# Fitting a minibinder around a methionine on a release factor domain

A methionine on one of the target's helices lies in the middle of this binding site, with an arginine on a nearby loop and a phenylalanine on a neighbouring strand. The target is a Mucoromycota protein containing a prokaryotic-type class I peptide chain release factor domain.

Target sequence: MTMKDREKVENWARNFTKDSIPKGLLTLNFVRASGPGGQNVNKVNTKVDMRFVVDEALWLPEYVRDQLNSKESNRINKNGEYVLTSDRKRTQMANLDDCMEKLHDILLKMAELPKLPDAETLEKLERIKKAGNNRRKLNKQLQSQKKSSRRVSRDD

Starting minibinder, 86 residues: MTPAEARAKFKEIVRKAINAGGDGMAAFAALVAYAAEEGPEIEDQMEDLFDETLFPLMNAQSKLYDLLSPEEQEEHQRRILERIDQ

Computed backbone of the complex, before any changes:
């Protein structure tokens, strides 16, 4: 990821509000908050289910889409839709607002960039890359720290 | 607010959002912002009016919108404005 790419994500996140979410691209469903089984539960249909297809969400930076697919896969269904629900409020309006707030919060979280490595960390990464066959070296951090080389994983 | 005042304010907010080229979600966002500024009593009033009027139309739109022609989508937005004038 280039410094320009990082700057684009940071600028997007800085300007991204709940109002920035393209409301027409969200699919809304309103469901009864009832348990499974044959019992007919007469509950008000205040539960809100809000969805969008992650890979089609071009209003998100590519980095944010990748983060959703990587870190939030448990909330992405088989059709590639990110799913948010809320039923904890009194009204449908309040539950919809709760979903919008949750979506805004998680998207900003997915836009968080990893800290840039310092020079020492970059040097460590270069040594690992030059070692070849480095996918077999689980104790590579030992080149600067001896403790990890004596862990149980190195048994004998 | 009185019920009549609350309904008038609700209509004003929804009409302004729709007339600016928005949809039911834009009206929703404007109502949320207004309610947050005014406090719990007004928030409850706006929420009740939203659930009674705007929410049923948004729910129908969400389920059918992709099946509607552009003309039908415009008619749906006109119906929103008509309903709030009641």
């Amino acid at each position: 990821m280039t410094m320009k790419d990082r700057e684009k994500v940071e600028n997007w996140a800085r300007n991204f509000t709940k109002d920035s979410i393209p409301k027409g691209l969200l699919t809304l469903n309103f469901v009864r908050a009832s348990g499974p089984g044959g019992q007919n539960v007469n509950k008000v249909n205040t539960k809100v289910d809000m969805r969008f297809v992650v890979d089609e969400a071009l209003w998100l930076p590519e980095y944010v889409r990748d983060q959703l697919n990587s870190k939030e896969s448990n909330r992405i269904n088989k059709n590639g839709e990110y799913v948010l629900t809320s039923d904890r409020k009194r009204t449908q309006m309040a539950n919809l607002d709760d979903c919008m707030e949750k979506l805004h919060d998680i998207l900003l979280k997915m836009a968080e960039l990893p800290k840039l490595p310092d020079a020492e960390t970059l040097e460590k990464l270069e040594r690992i890359k030059k070692a070849g066959n480095n996918r077999r070296k689980l104790n590579k951090q030992l080149q600067s720290q001896k403790k990890s080389s004596r862990r149980v994983s190195r048994d004998d | 607010m009185t019920p009549a005042e609350a309904r008038a304010k609700f209509k004003e907010i929804v009409r302004k959002a729709i007339n600016a080229g928005g949809d039911g979600m834009a009206a929703f966002a404007a109502l949320v912002a207004y309610a947050a500024e005014e406090g719990p009593e007004i928030e409850d009033q706006m929420e009740d009016l939203f659930d009674e009027t705007l929410f049923p139309l948004m729910n129908a739109q969400s389920k059918l919108y992709d099946l509607l022609s552009p003309e039908e989508q415009e008619e749906h937005q006109r119906r929103i404005l008509e309903r709030i004038d009641q």

That methionine is M93, and the starting binder surrounds it with F28 from helix 2 and E47 and F50 from helix 3. Helix 3 also offers acidic side chains to the target's R90 and, farther along, lies against the target's F30.

All structures and binding outcomes here come from computation, and none has been measured. Each variant is made from the best design so far and compared with it.

## 1. E47→G

Is E47→G a favourable edit for binding the target? Yes, it is predicted to be highly favourable.

On binder helix 3, E47 forms a salt bridge with the target's R90, hydrogen-bonds to T91 and rests against T91 and M93. Glycine only grazes those last residues, but new contacts appear elsewhere: binder D44 leans on target R90, binder M46 on target M93, and binder K63 on target T27. The glutamate may have been crowding the site, costing more than its polar bonds repaid. This variant becomes the best design so far.

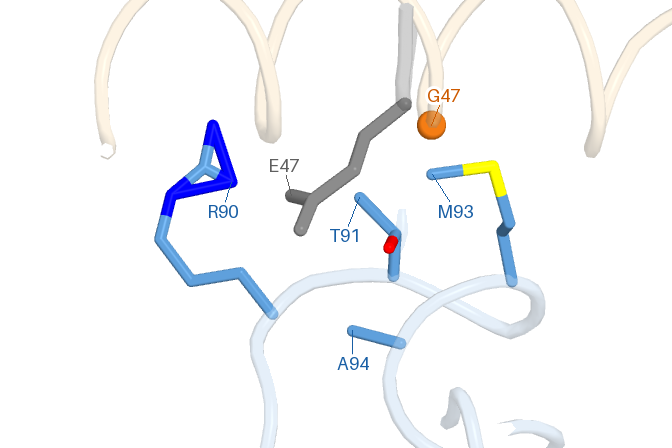
E47→G beside target R90, T91, M93 and A94, with the old side chain in gray, the new in orange and target residues in blue. The close-ups each come from a single predicted structure, whose polar contacts are dashed; only those that persist from model to model count as bonds in the text.

## 2. F55→V

Does F55→V make this a better binder? Yes, the prediction is that it does.

F55, on helix 3, touches the target's F30, V48 and Q92. Valine keeps F30 and Q92, and the binder shifts: its M25 reaches target L28 and its M58 reaches target F30, while its K63 leaves target T27. A smaller hydrophobic side chain plausibly lets the surrounding residues settle against the strand. V55 is carried forward.

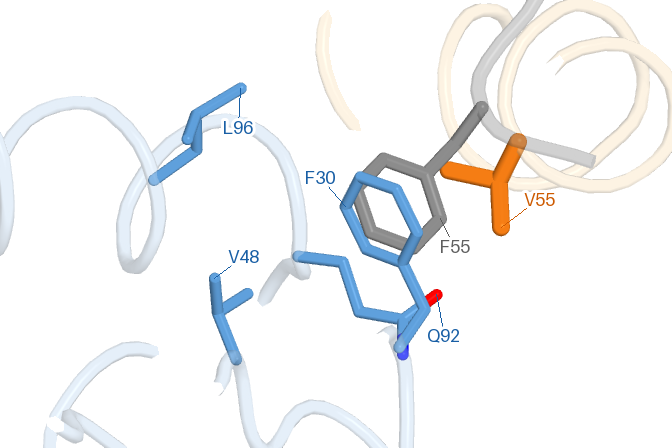
F55→V with target F30, V48, Q92 and L96.

## 3. M58→S

Suppose M58→S is introduced: is binding predicted to drop? Yes, and steeply.

M58 extends from helix 3 onto the ring of the target's F30. With serine, the binder cannot be placed reliably, so there are no new contacts to read. A short polar side chain is probably a poor substitute for methionine's nonpolar cover over that ring. M58 stays.

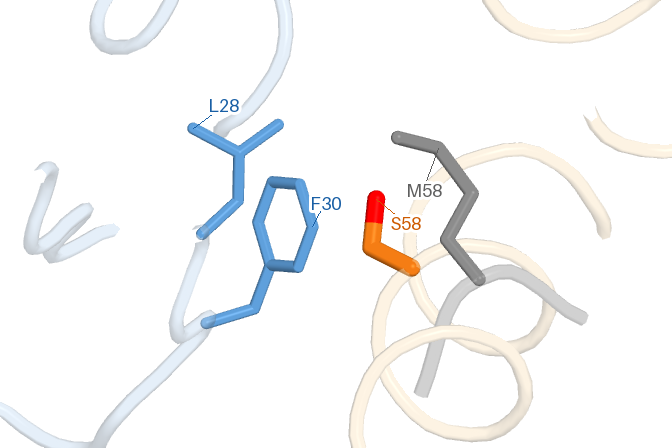
M58→S near target L28 and F30, with the variant laid onto the earlier design's pose.

## 4. M46→N and D51→L

How do M46→N and D51→L affect the bound state? The modelled complex is greatly destabilised.

Both positions are on helix 3. M46 lies against the target's M93, while D51 touches target T91 and Q92 and hydrogen-bonds to the backbone of Q92 and M93. The variant has no dependable bound arrangement. Leucine's side chain cannot make those hydrogen bonds, and asparagine is a polar partner for a greasy methionine, so either edit could be responsible. Neither is kept.

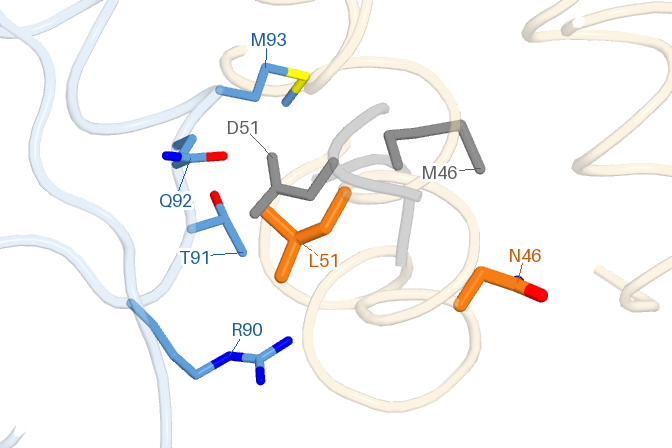
D51→L and M46→N, overlaid on the earlier design's pose, with target R90, T91, Q92 and M93.

## 5. D44→E and L64→P

Would you call D44→E with L64→P favourable for binding? Yes, the pair is computed to be favourable.

On helix 3, E44 keeps the salt bridge to the target's R90 but gives up D44's packing and backbone hydrogen bond there. In the following loop, L64 has no lasting contact, whereas proline sits against target L25, L26 and T27. The backbones of binder Y65 and D66 now hydrogen-bond to that of target G24, and binder N59 bonds to the backbone of target F30.

Proline restricts backbone motion and may hold the loop in a shape that fits, though this variant cannot separate the two edits. Both join the best design so far.

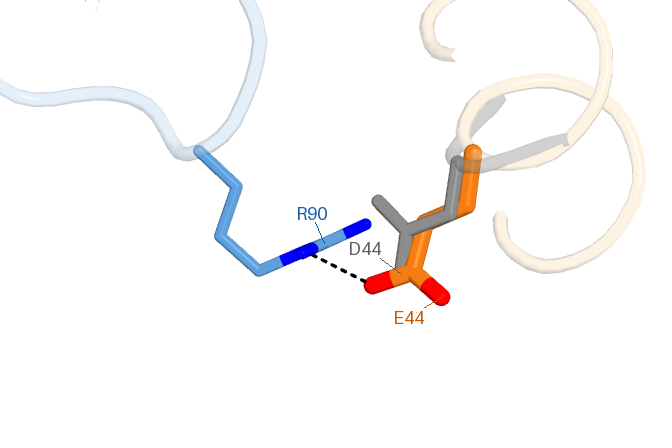
D44→E beside target R90.

## 6. M25→D and D66→T

Do M25→D and D66→T make a better binder? No, they are predicted to make a far worse one.

On helix 2, M25 touches the target's K23, L28 and L96, and aspartate retains only K23. In the loop, threonine loses D66's backbone hydrogen bond to target G24 and merely brushes G24 and L25. Binder F28 trades target M100 for K23, and binder P64 trades target L25 and L26 for G24. A charge beside leucines could be costly, as could a branched residue in the loop. Both edits are dropped.

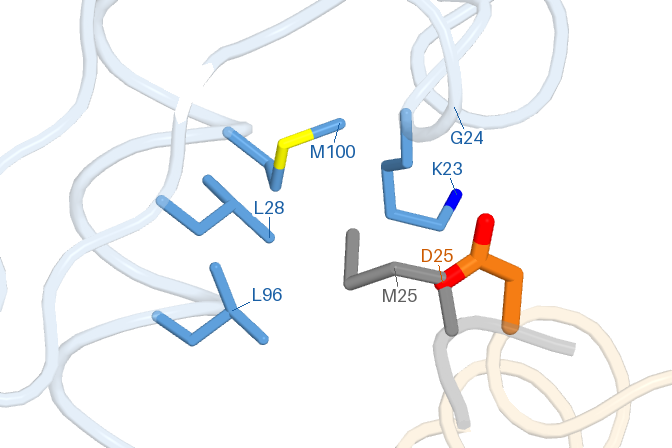
M25→D with target K23, G24, L28, L96 and M100.

## 7. V32→M

If V32→M is introduced, is binding expected to fall? No, it is predicted to stay about level.

V32, on helix 2, rests against the target's D97. The longer methionine also reaches target M93, but that residue is already well surrounded, which may be why the addition brings no clear gain. V32 remains.

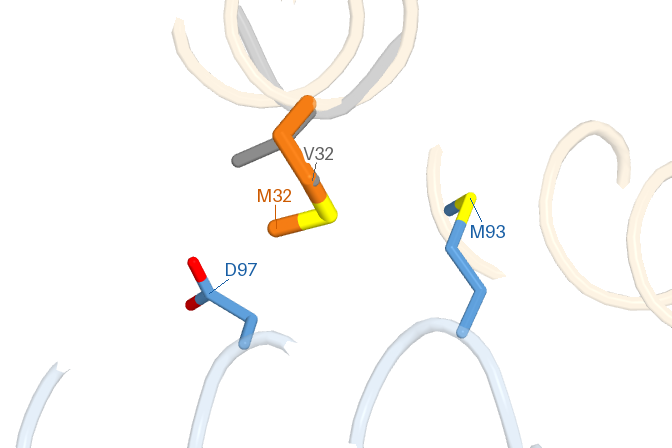
V32→M next to target M93 and D97.

## 8. D66→N

What does D66→N do to the bound state? In the prediction, it leaves it essentially unaltered.

Either residue at this loop position lies against the target's G24 and L25 and hydrogen-bonds to G24. That bond runs from backbone to backbone, which suggests why the negative charge is dispensable. The best design so far keeps D66.

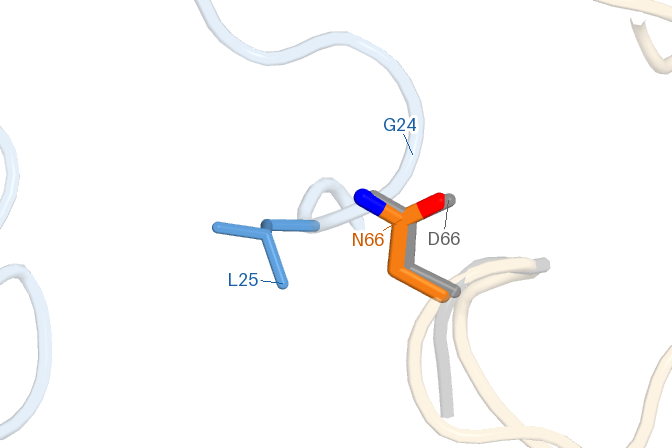
D66→N alongside target G24 and L25.

## 9. L67→V

Is L67→V favourable for binding? It is predicted to be neutral, neither helpful nor harmful.

L67, in the binder's loop, leans on the target's L25. The shorter valine only skims target G24 and L25, while binder V32 picks up target M93. The leucine's contact seems either minor or easily offset. The edit is not kept.

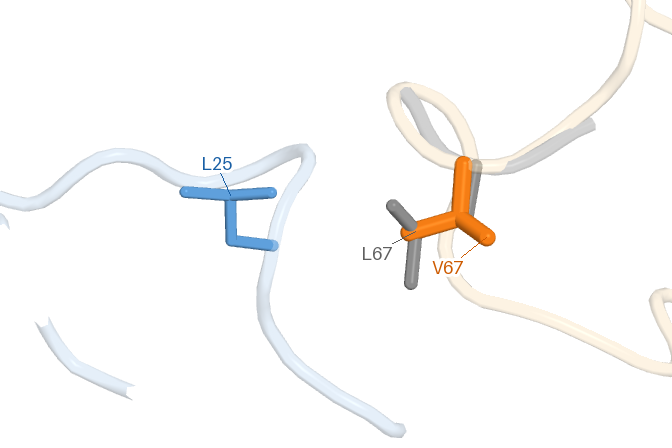
L67→V beside target L25.

## 10. F28→I

Does F28→I improve the binder? No, predicted binding is worse.

From helix 2, the ring of F28 spreads across the target's M93, L96, D97 and M100. Isoleucine reaches only L96. Hydrophobic character alone appears insufficient here, since it takes a broad side chain to span successive turns of the target's helix. F28 stays.

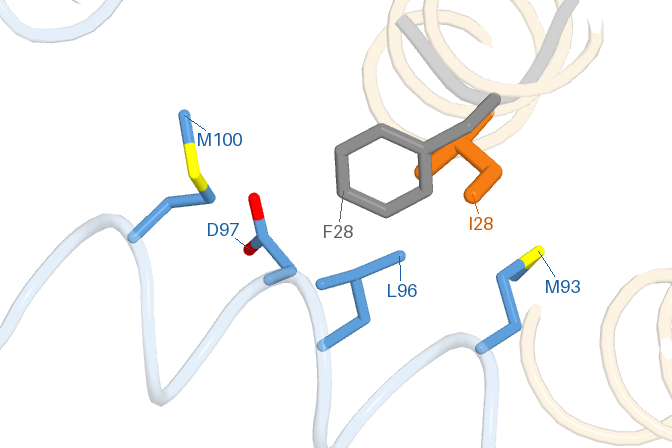
F28→I facing target M93, L96, D97 and M100.

## 11. M58→I

Assume M58→I is made: does predicted binding drop? No, it holds roughly level.

Isoleucine preserves this helix 3 position's contact with the target's F30 and adds L28, while binder F28 gains target K23. Set beside the serine variant, this suggests that position 58 needs nonpolar bulk but accepts more than one shape. With no clear gain, M58 is retained.

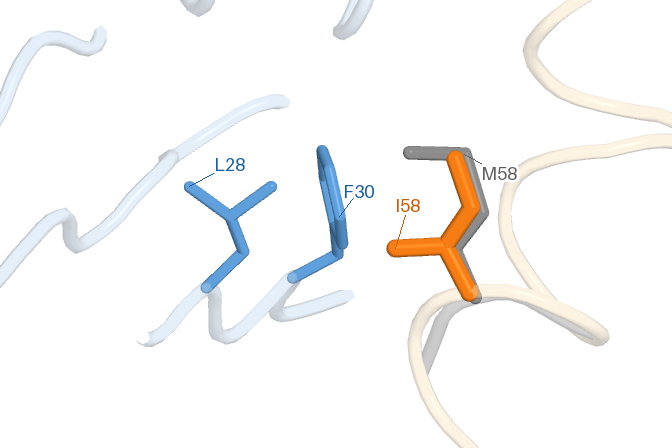
M58→I with target L28 and F30.

## 12. V32→M and V55→I

How would you describe the effect of V32→M with V55→I on the bound state? Its computed stability is about the same.

On helix 2, M32 again adds the target's M93 to the existing contact with D97. On helix 3, I55 touches target F30 and Q92 just as valine does. Binder M46, however, loses target M93, so one contact may simply replace another. Neither edit is carried forward.

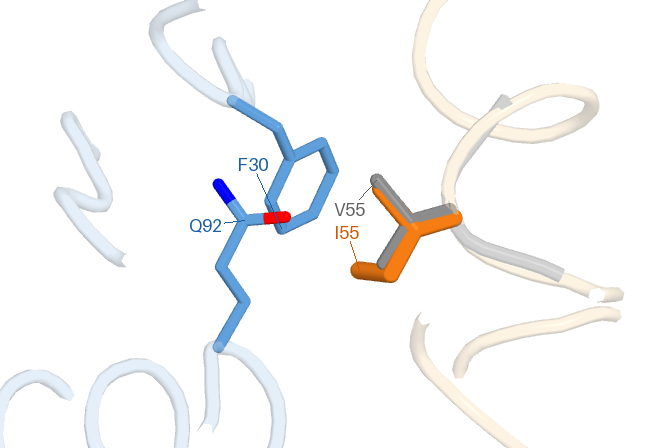
V55→I near target F30 and Q92.

## 13. P3→D

Could P3→D be favourable for binding the target? The prediction is neutral.

Position 3 is near the start of helix 1, where neither proline nor aspartate makes lasting contact with the target. The added charge presumably has no partner across the interface to attract or repel. P3 stays.

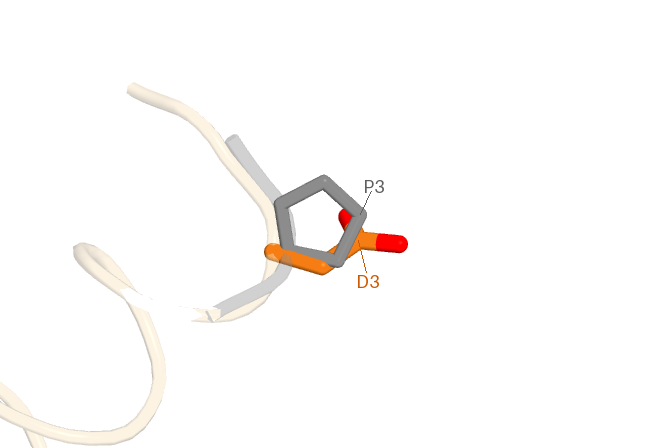
P3→D, with no target residue close enough to be drawn.

## 14. R79→E

Is the binder any better with R79→E? No, its predicted binding is much the same.

This edit reverses a charge on helix 4, but neither arginine nor glutamate steadily engages the target from there. Even a drastic chemical swap can matter little away from the interface. R79 is retained.

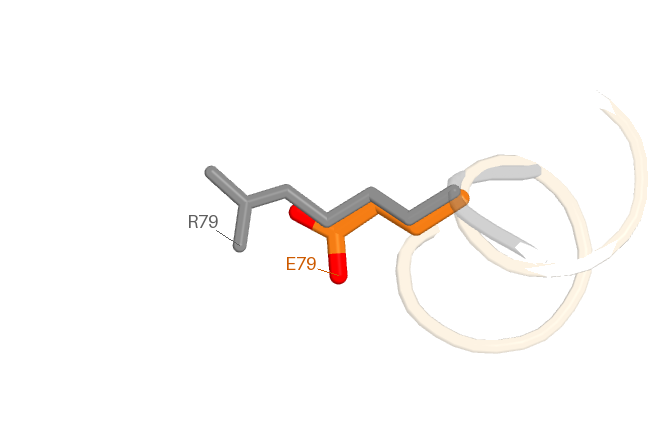
R79→E, with no target residue near enough to show.

## 15. L31→A

With L31→A in place, is binding predicted to weaken? No, it is expected to stay about level.

L31, on helix 2, sits against the target's M93, which alanine hardly reaches. The binder's neighbouring V32 now contacts M93 and may make up the difference. The best design so far keeps L31.

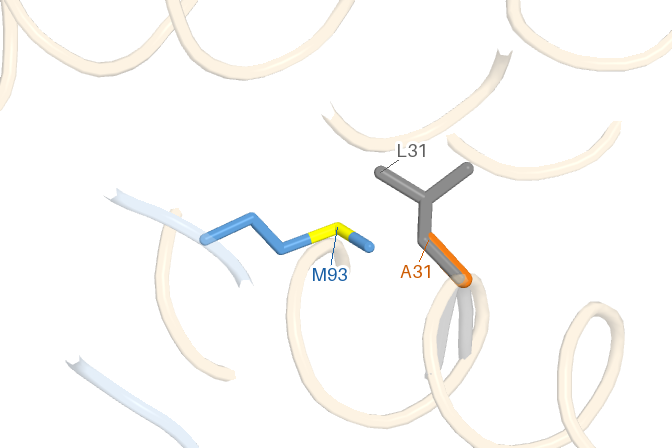
L31→A beside target M93.

## 16. P64→I

What is the impact of P64→I on the bound state? It is predicted to be strongly destabilising.

P64 nestles against the target's L25, L26 and T27, while isoleucine holds no stable contact. Its loop neighbours let go too: binder Y65 and D66 lose their backbone hydrogen bonds to target G24, and binder L67 leaves target L25. Leucine at this position also failed to engage, so proline's contribution is probably the backbone shape it imposes, which a hydrophobic side chain alone does not supply. P64 stays.

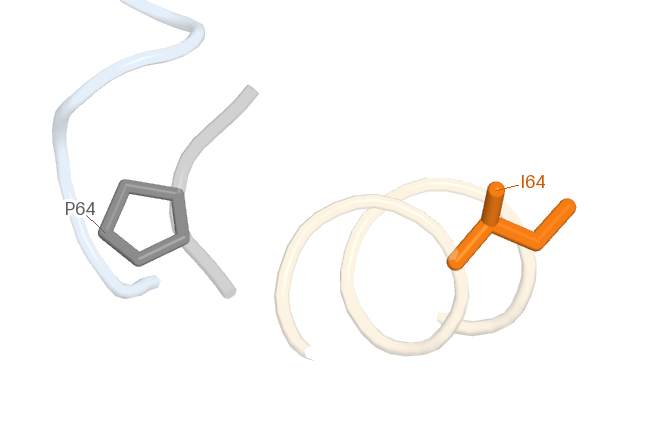
P64→I, with the old binder laid onto the new pose and no target residue close enough to be drawn.

## 17. N59→Q and D66→A

Are N59→Q and D66→A favourable for binding? Together they are computed to be neutral.

On helix 3, glutamine touches the target's F30 and hydrogen-bonds to its backbone, as asparagine does. In the loop, alanine keeps D66's contacts with target G24 and L25, including the backbone hydrogen bond. This fits the idea that position 66 works mainly through its main chain. Neither edit is adopted.

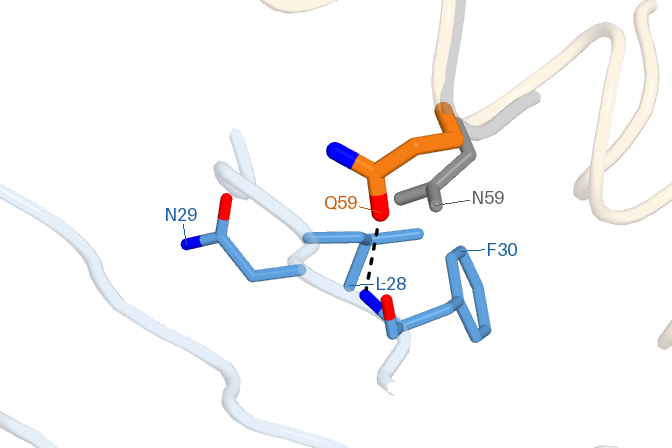
N59→Q with target L28, N29 and F30.

## The overall best design

Variant 5 ranks best, carrying D44→E, E47→G, F55→V and L64→P. It is predicted to bind far better than the starting design, and its interface is modelled with confidence.

Final sequence: MTPAEARAKFKEIVRKAINAGGDGMAAFAALVAYAAEEGPEIEEQMGDLFDETLVPLMNAQSKPYDLLSPEEQEEHQRRILERIDQ

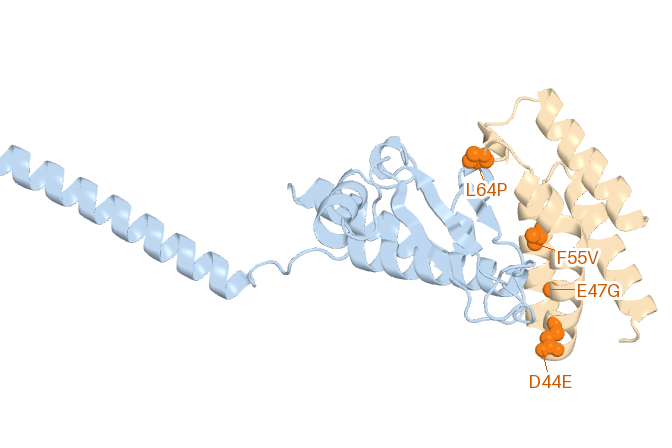
The final complex, with the target in pale blue, the binder in pale orange and the side chains that differ from the start as orange spheres.

## What this target wants from a binder

Along the target helix bearing M93, the predictions favour broad hydrophobic cover, notably an aromatic ring at binder position 28. The binder's L31, M46 and F50 also surround M93, though L31 can shrink to alanine, and its M25 bridges to the target's L28 and L96. Near the target's R90 and T91, the favoured design has glycine at 47, acidic residues at 44 and 48 to pair with the arginine, and aspartate at 51 to bond with the target's backbone.

Against the target's F30, the predictions prefer a compact hydrophobic residue such as valine at binder position 55 and methionine or isoleucine at 58, with an amide at 59 supplying a hydrogen bond. In the binder's loop they favour proline at 64, which appears to line up the backbone of 65 and 66 with the target's G24.

The edits to avoid, by these predictions, are serine at 58, isoleucine at 28 or 64, and a return to glutamate at 47 or phenylalanine at 55. M46→N with D51→L and M25→D with D66→T also fare very badly, although within each pair the blame cannot be assigned.